User: The target is the FAD assembly factor SdhE from Candidatus Pelagibacteraceae: MNKLDAIKRKIKYRSEYRGIKEMDLLLGSFVKKYINIFDYNELLSLYEILEKDDDVIFKWYTGKKENINIPKNKVSDTLKKFKLK

The starting nanobody is: QVQLVESGGGSVQAGGSLRLSCAASGSIRSIVIYGWFRQAPGKEREGVAALLEGFGFRYYANSVKGRFTVSLDNAKNTVYLQMNSLKPEDTALYYCAAVKRLIRDKLDPAAYAYWGQGTQVTVSA

Computed backbone of the complex, before any changes:
Amino acid sequence: MNKLDAIKRKIKYRSEYRGIKEMDLLLGSFVKKYINIFDYNELLSLYEILEKDDDVIFKWYTGKKENINIPKNKVSDTLKKFKLK
Amino acid sequence: QVQLVESGGGSVQAGGSLRLSCAASGSIRSIVIYGWFRQAPGKEREGVAALLEGFGFRYYANSVKGRFTVSLDNAKNTVYLQMNSLKPEDTALYYCAAVKRLIRDKLDPAAYAYWGQGTQVTVSA
């Protein structure tokens, strides 16, 4: 299995099995849209975000907490602007 | 520390309406979910409605869907529960609650950290 297929499989798993349905919906929808658009380095950036706890991602996404350790890059900027449906 | 103070309870005939208010104060910026709960005599406390800040999702117990609406006035830091088409079964002590983290079941009272004192709602037949 090559690196691209391996990282895509990890990303799909992490976005679908989070345990909080609102975050499954947000992150699953985002991954569905972008998984075949992002290049390998962007997929690595996406995986790094998905490894954060749902509470961390949620507070970052909604702006409820300022000092969140999610790196600012093309991928995180794209996610921050992403709207459900 | 978060303080929650409910008001707006009272007595009403079946079919009537009431609006409960919950004024939030203290370290409320970090609140993620507000919930409304109720407890009738001899029964366990049950979830009625909840509001997830940021996403704006609202959650309702099946028994109140279509009759109750939860909302938040950010300017007043006040959560409302609009209760329409009230039934005698809605008679209970109603509590406002809050939690500072994302939770799976928004209507699970065990997941909430901050609680008001409760306000009585009595619906006569």
């Amino acid at each position: 299995m090559n690196k691209l297929d391996a990282i895509k499989r990890k990303i799909k798993y992490r976005s679908e099995y989070r345990g909080i349905k609102e975050m499954d919906l947000l992150l699953g929808s985002f991954v569905k849209k972008y998984i075949n658009i992002f290049d390998y380095n962007e997929l690595l950036s996406l995986y790094e975000i998905l490894e954060k706890d749902d509470d961390v991602i949620f507070k970052w996404y909604t702006g409820k907490k300022e000092n969140i350790n999610i790196p600012k890059n093309k991928v995180s900027d794209t996610l921050k602007k992403f709207k459900l449906k | 520390q978060v303080q929650l103070v409910e008001s707006g309870g009272g007595s009403v005939q079946a079919g009537g309406s009431l609006r409960l208010s919950c004024a939030a104060s203290g370290s409320i910026r970090s609140i993620v979910i507000y919930g409304w709960f109720r407890q009738a005599p001899g029964k366990e406390r049950e979830g009625v409605a909840a509001l997830l800040e940021g996403f704006g999702f609202r959650y309702y117990a099946n028994s109140v869907k279509g009759r109750f609406t939860v909302s938040l006035d950010n300017a007043k830091n006040t959560v409302y529960l609009q209760m329409n088409s009230l039934k005698p079964e809605d008679t209970a002590l109603y509590y406002c609650a809050a939690v500072k983290r994302l939770i799976r079941d928004k209507l699970d009272p065990a997941a909430y950290a901050y609680w008001g004192q409760g306000t009585q709602v009595t619906v006569s037949a």

Where does it sit on the target?

Reply: All structures and binding effects here come from computed models of the complex, not from measurement. The site includes helical target residues such as E22, M23, D55 and F58, and loop residues such as I20 and K64. The nanobody reaches it with all three CDRs. Numbering runs sequentially along each chain, without an antibody scheme.

User: With the starting design as the incumbent, what does the nanobody mutation E53D do?

Reply: E53D scores about level with the incumbent and is not kept. The glutamate in CDR2 forms a salt bridge with target K64. Aspartate, one carbon shorter, preserves that bridge and also lies against the lysine, without a clear benefit.

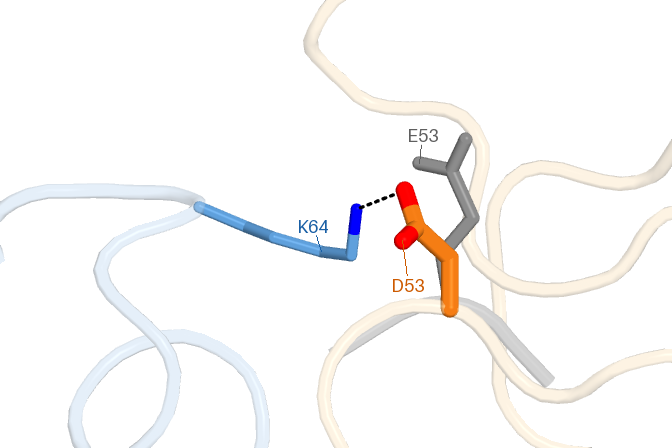
E53D is shown beside target K64, with the old side chain in gray, the new one in orange and the target in blue. In every panel, a dashed line is a polar contact in that particular model; the text follows the consensus of the predictions, so the two can differ.

User: What about L102W in CDR3?

Reply: L102W is disfavored by the calculation. The leucine nestles among target I20, M23, D54 and F58, and makes a backbone hydrogen bond to target D55. With tryptophan, the model cannot place the nanobody reliably. The indole may be too bulky for that space, though there are no dependable new contacts to confirm it.

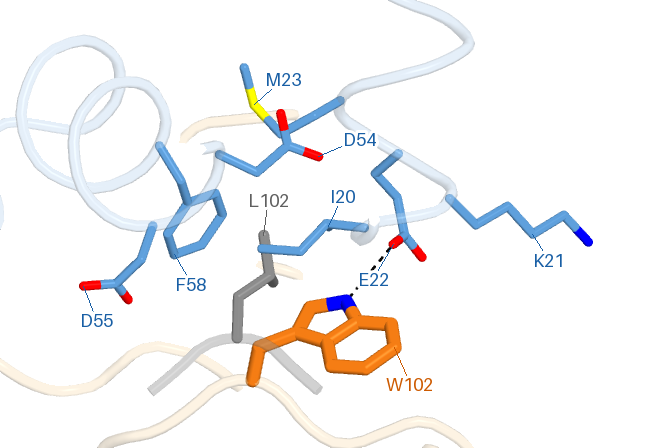
L102W is shown with target residues including I20, M23, D54, D55 and F58.

User: How does F55L in CDR2 fare?

Reply: F55L scores above the incumbent and takes its place. The phenylalanine spreads across target E22, M23, L26, F58, Y61 and T62, whereas leucine rests only on F58 and Y61. A smaller hydrophobic side chain may fit more comfortably against these aromatics, so a broader footprint need not be a better one.

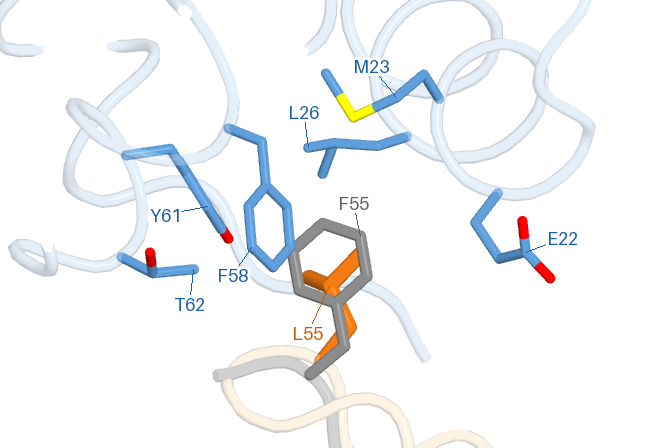
F55L is shown among target E22, M23, L26, F58, Y61 and T62.

User: And F57R, in the same loop?

Reply: F57R is computed to be unfavorable. In the incumbent, the ring lies against target E22, L25 and L84, all of which arginine only grazes. No salt bridge to E22 appears, so the mutation seems to give up hydrophobic packing with nothing in return.

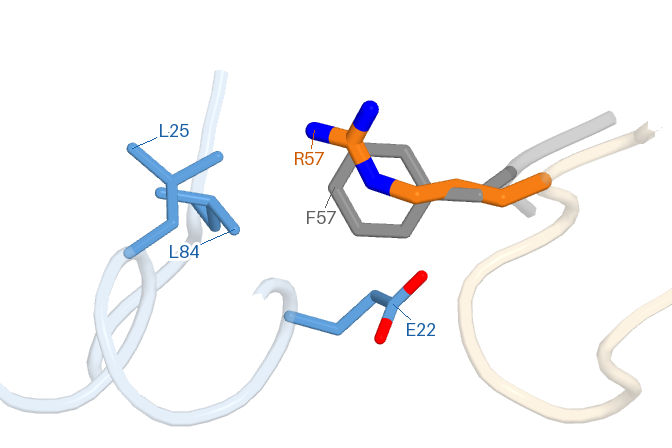
F57R is shown with target E22, L25 and L84.

User: What happens with R29T in CDR1?

Reply: R29T makes little difference, and the incumbent stays. The arginine forms a salt bridge with target E66, while threonine merely brushes target K64. That bridge apparently adds little, as is common where water competes for charged groups.

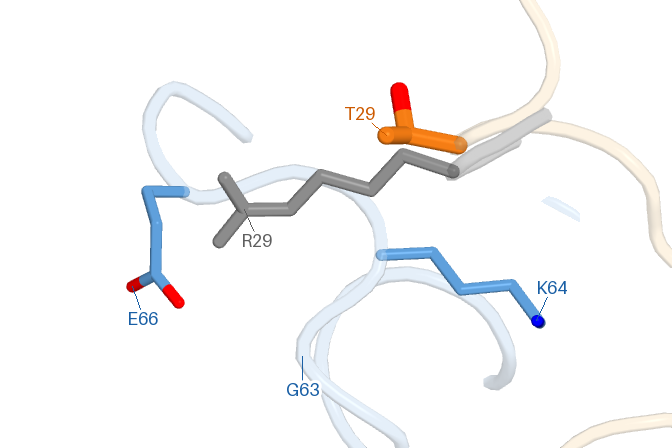
R29T is shown near target G63, K64 and E66.

User: What does E53D do with F55L present?

Reply: Here E53D is favored by the calculation, making E53D/F55L the incumbent. Both acids lie against target K64 and form a salt bridge with it. The visible change is at nanobody R29, which gains a hydrogen bond to the backbone of target G63 and packing against K64. The shorter acid may let the neighboring loop settle differently. Since the same mutation is neutral in the starting design, its effect appears to depend on context.

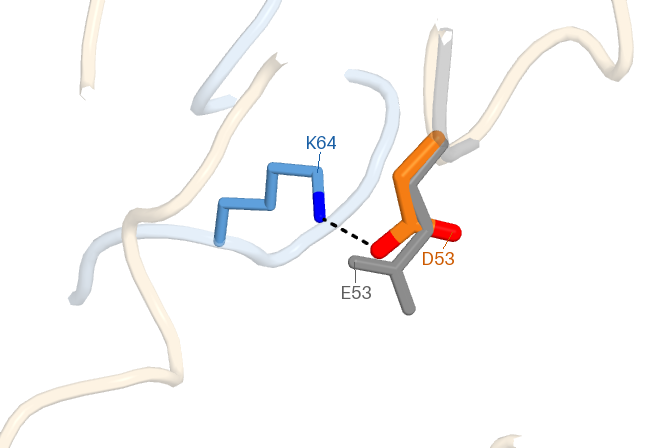
E53D is shown next to target K64.

User: How about R101H in CDR3?

Reply: R101H is computed to be roughly neutral and is not carried forward. Arginine and histidine both make only glancing contact with target D55, so little changes at the interface.

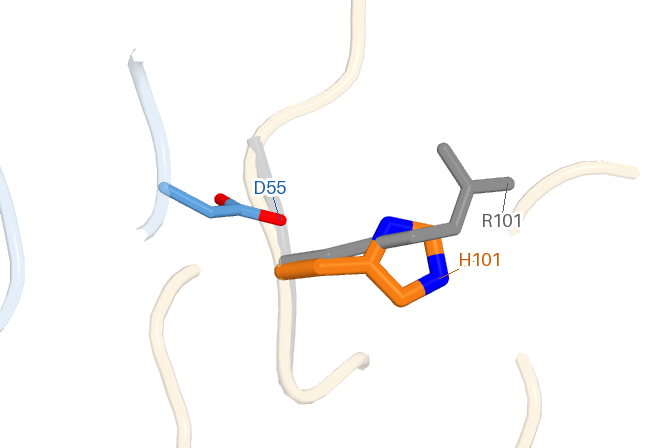
R101H is shown with target D55.

User: What comes of Y59D in CDR2?

Reply: Y59D about ties with the incumbent, which remains. The tyrosine hydrogen-bonds to target E22. Aspartate instead forms a salt bridge with target K21, but puts its negative charge near E22. Nanobody K106 also ends up near the similarly charged K21, and nanobody R29 loses its hydrogen bond and packing along the target's G63 to E66 loop. The gain and the costs may cancel.

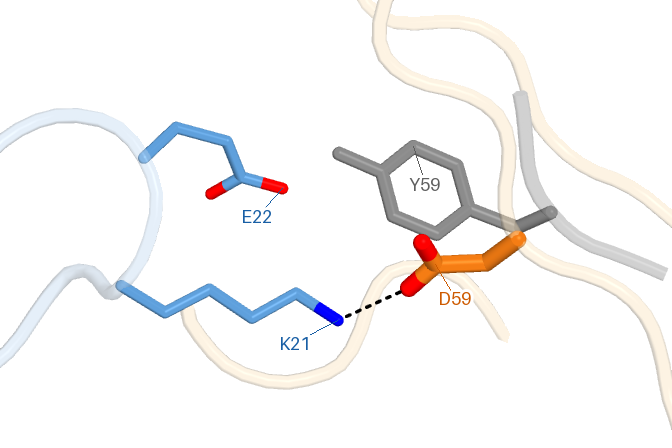
Y59D is shown beside target K21 and E22.

User: And A111K in CDR3?

Reply: A111K leaves predicted binding essentially unchanged and is not adopted. Neither alanine nor lysine keeps a steady contact with the target, so the added charge has no evident partner.

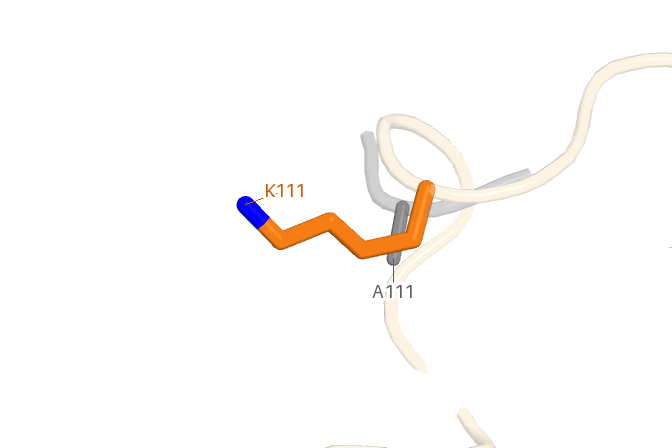
A111K is shown with no target residue close enough to draw.

User: What does S30W do in CDR1?

Reply: This design scores below the incumbent. The serine lightly touches target K59 and K64, while tryptophan leans on target K65. The added packing does not explain the decline, though a large ring might be awkward for this loop to accommodate.

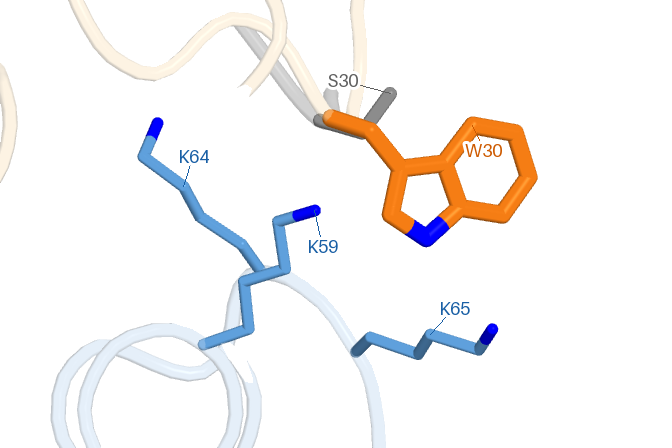
S30W is shown with target K59, K64 and K65.

User: How does R29G compare?

Reply: R29G comes out about even, so arginine stays. In this incumbent it hydrogen-bonds to the backbone of target G63, lies along K64 and E66, and forms a salt bridge with E66. Glycine retains only a faint touch on K64. As with threonine, these contacts look dispensable, which also cautions against crediting them for the gain from E53D.

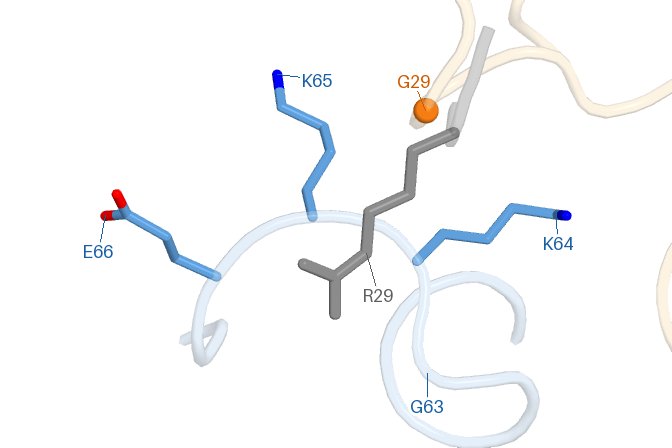
R29G is shown along target G63, K64, K65 and E66.

User: What about L102G?

Reply: L102G is computed to be strongly unfavorable. It removes the side chain that fits among target I20, M23, D54 and F58, and no trustworthy arrangement of the complex emerges. Taken with the tryptophan result, this suggests a mostly hydrophobic space that needs filling by something of about leucine's size.

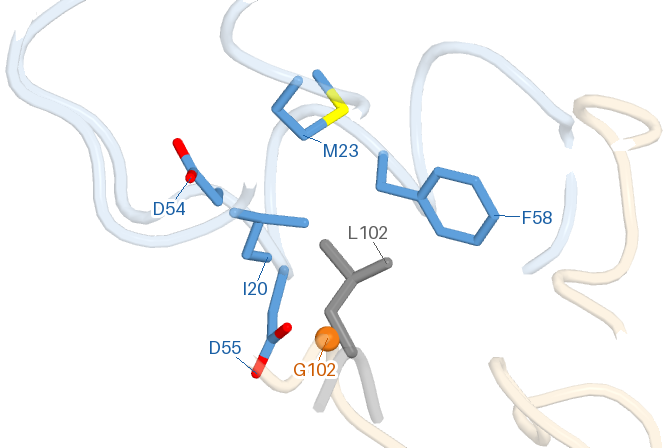
L102G is shown among target I20, M23, D54, D55 and F58.

User: And L52S in CDR2?

Reply: L52S scores far below the incumbent. Leucine contacts target E22 and F58, but serine reaches only E22. Elsewhere, nanobody L55 picks up target E22 and nanobody Y59 picks up target K21, while nanobody R29 loses packing against target K64 and E66. The likeliest cost is that a small polar side chain cannot cover the F58 ring.

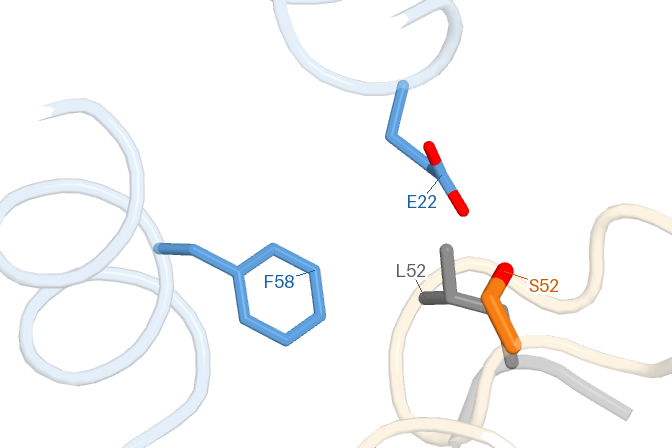
L52S is shown with target E22 and F58.

User: What is the result for R101I?

Reply: The calculation disfavors R101I. Arginine skims target D55, and isoleucine skims both D55 and K59. Nanobody R29 also loses its hydrogen bond to target G63 and its packing against K64 and E66. Those losses are tolerated in other designs, so the contacts leave this result unexplained.

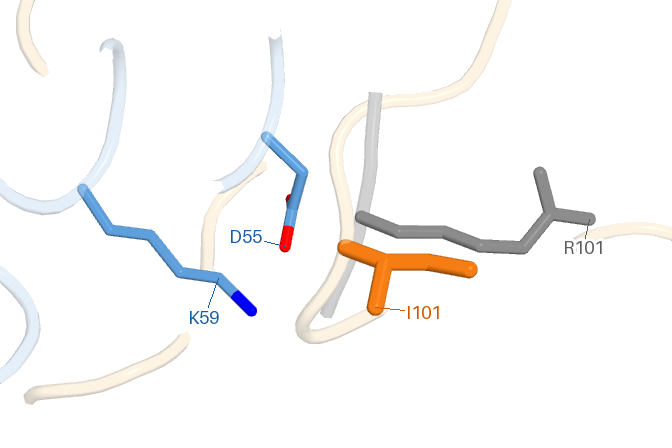
R101I is shown near target D55 and K59.

User: And R101Q?

Reply: R101Q also scores below the incumbent. Glutamine keeps the slight contact with target D55 and adds one with K59. Nanobody R29 loses packing against target K64 and E66, and nanobody L102 loses it against target I20. Position 101 may help shape CDR3 in a way that arginine and histidine support better than isoleucine or glutamine, but that is tentative.

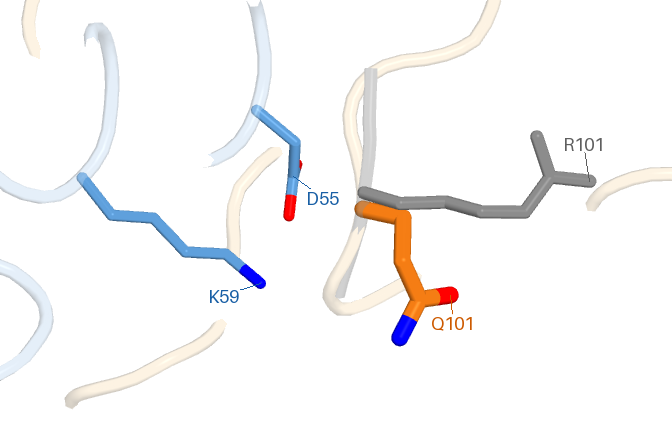
R101Q is shown beside target D55 and K59.

User: How does I103L in CDR3 fare?

Reply: I103L is computed to be favorable and joins the incumbent. Both isomers only just reach target I20, so the contacts do not account for the gain. Moving the side chain's branch away from the backbone might ease the loop's conformation beside nanobody L102.

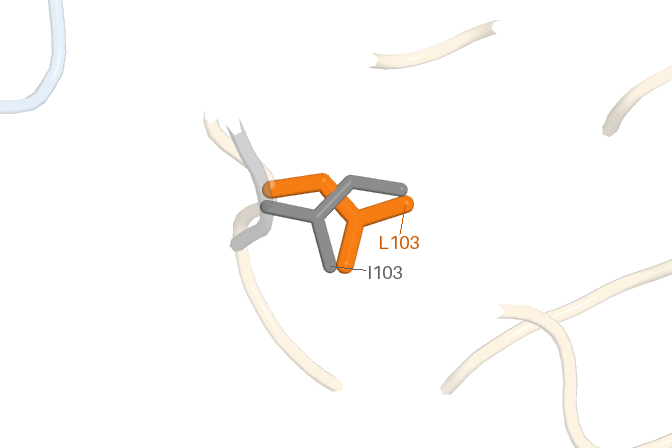
I103L is shown with no target residue near enough to be drawn.

User: Which design is best overall?

Reply: E53D/F55L/I103L scores far above the starting design and has a confidently predicted interface. Its sequence is: QVQLVESGGGSVQAGGSLRLSCAASGSIRSIVIYGWFRQAPGKEREGVAALLDGLGFRYYANSVKGRFTVSLDNAKNTVYLQMNSLKPEDTALYYCAAVKRLLRDKLDPAAYAYWGQGTQVTVSA

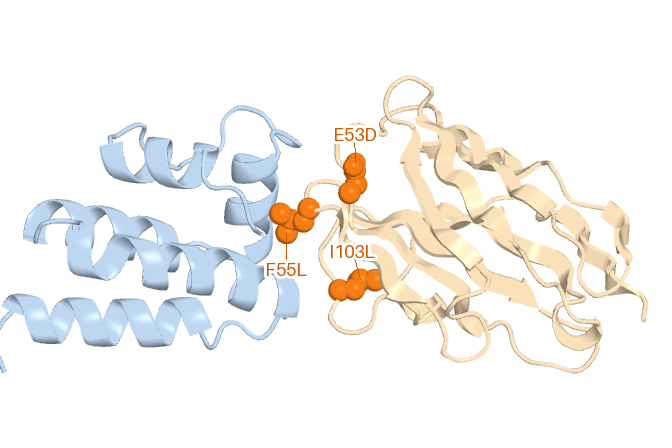
The whole final complex is shown with the target in pale blue, the nanobody in pale orange and the side chains of E53D/F55L/I103L as orange spheres.

User: What does this target want from a binder?

Reply: The predictions favor well-fitted hydrophobic side chains around target F58. Nanobody L102 and L52 appear most important, with V32 and L55 contacting the same residue. Leucine is preferred to phenylalanine at nanobody position 55 and to isoleucine at 103, while phenylalanine at 57 suits target L25 and L84 better than arginine does.

Polar contacts surround this core. An acid at nanobody position 53 pairs with target K64, with aspartate preferred once L55 is present. Nanobody Y59 and K106 engage target E22, and nanobody I31, K100 and L102 make backbone hydrogen bonds to target K64, K59 and D55, respectively. Several of these positions are never varied, so their individual worth is unknown.

The nanobody tolerates the mutations tried at 29, 59 and 111, but gains nothing from them. The predictions argue most strongly against glycine at 102 and serine at 52, and also against tryptophan at 30 or 102, arginine at 57, and isoleucine or glutamine at 101.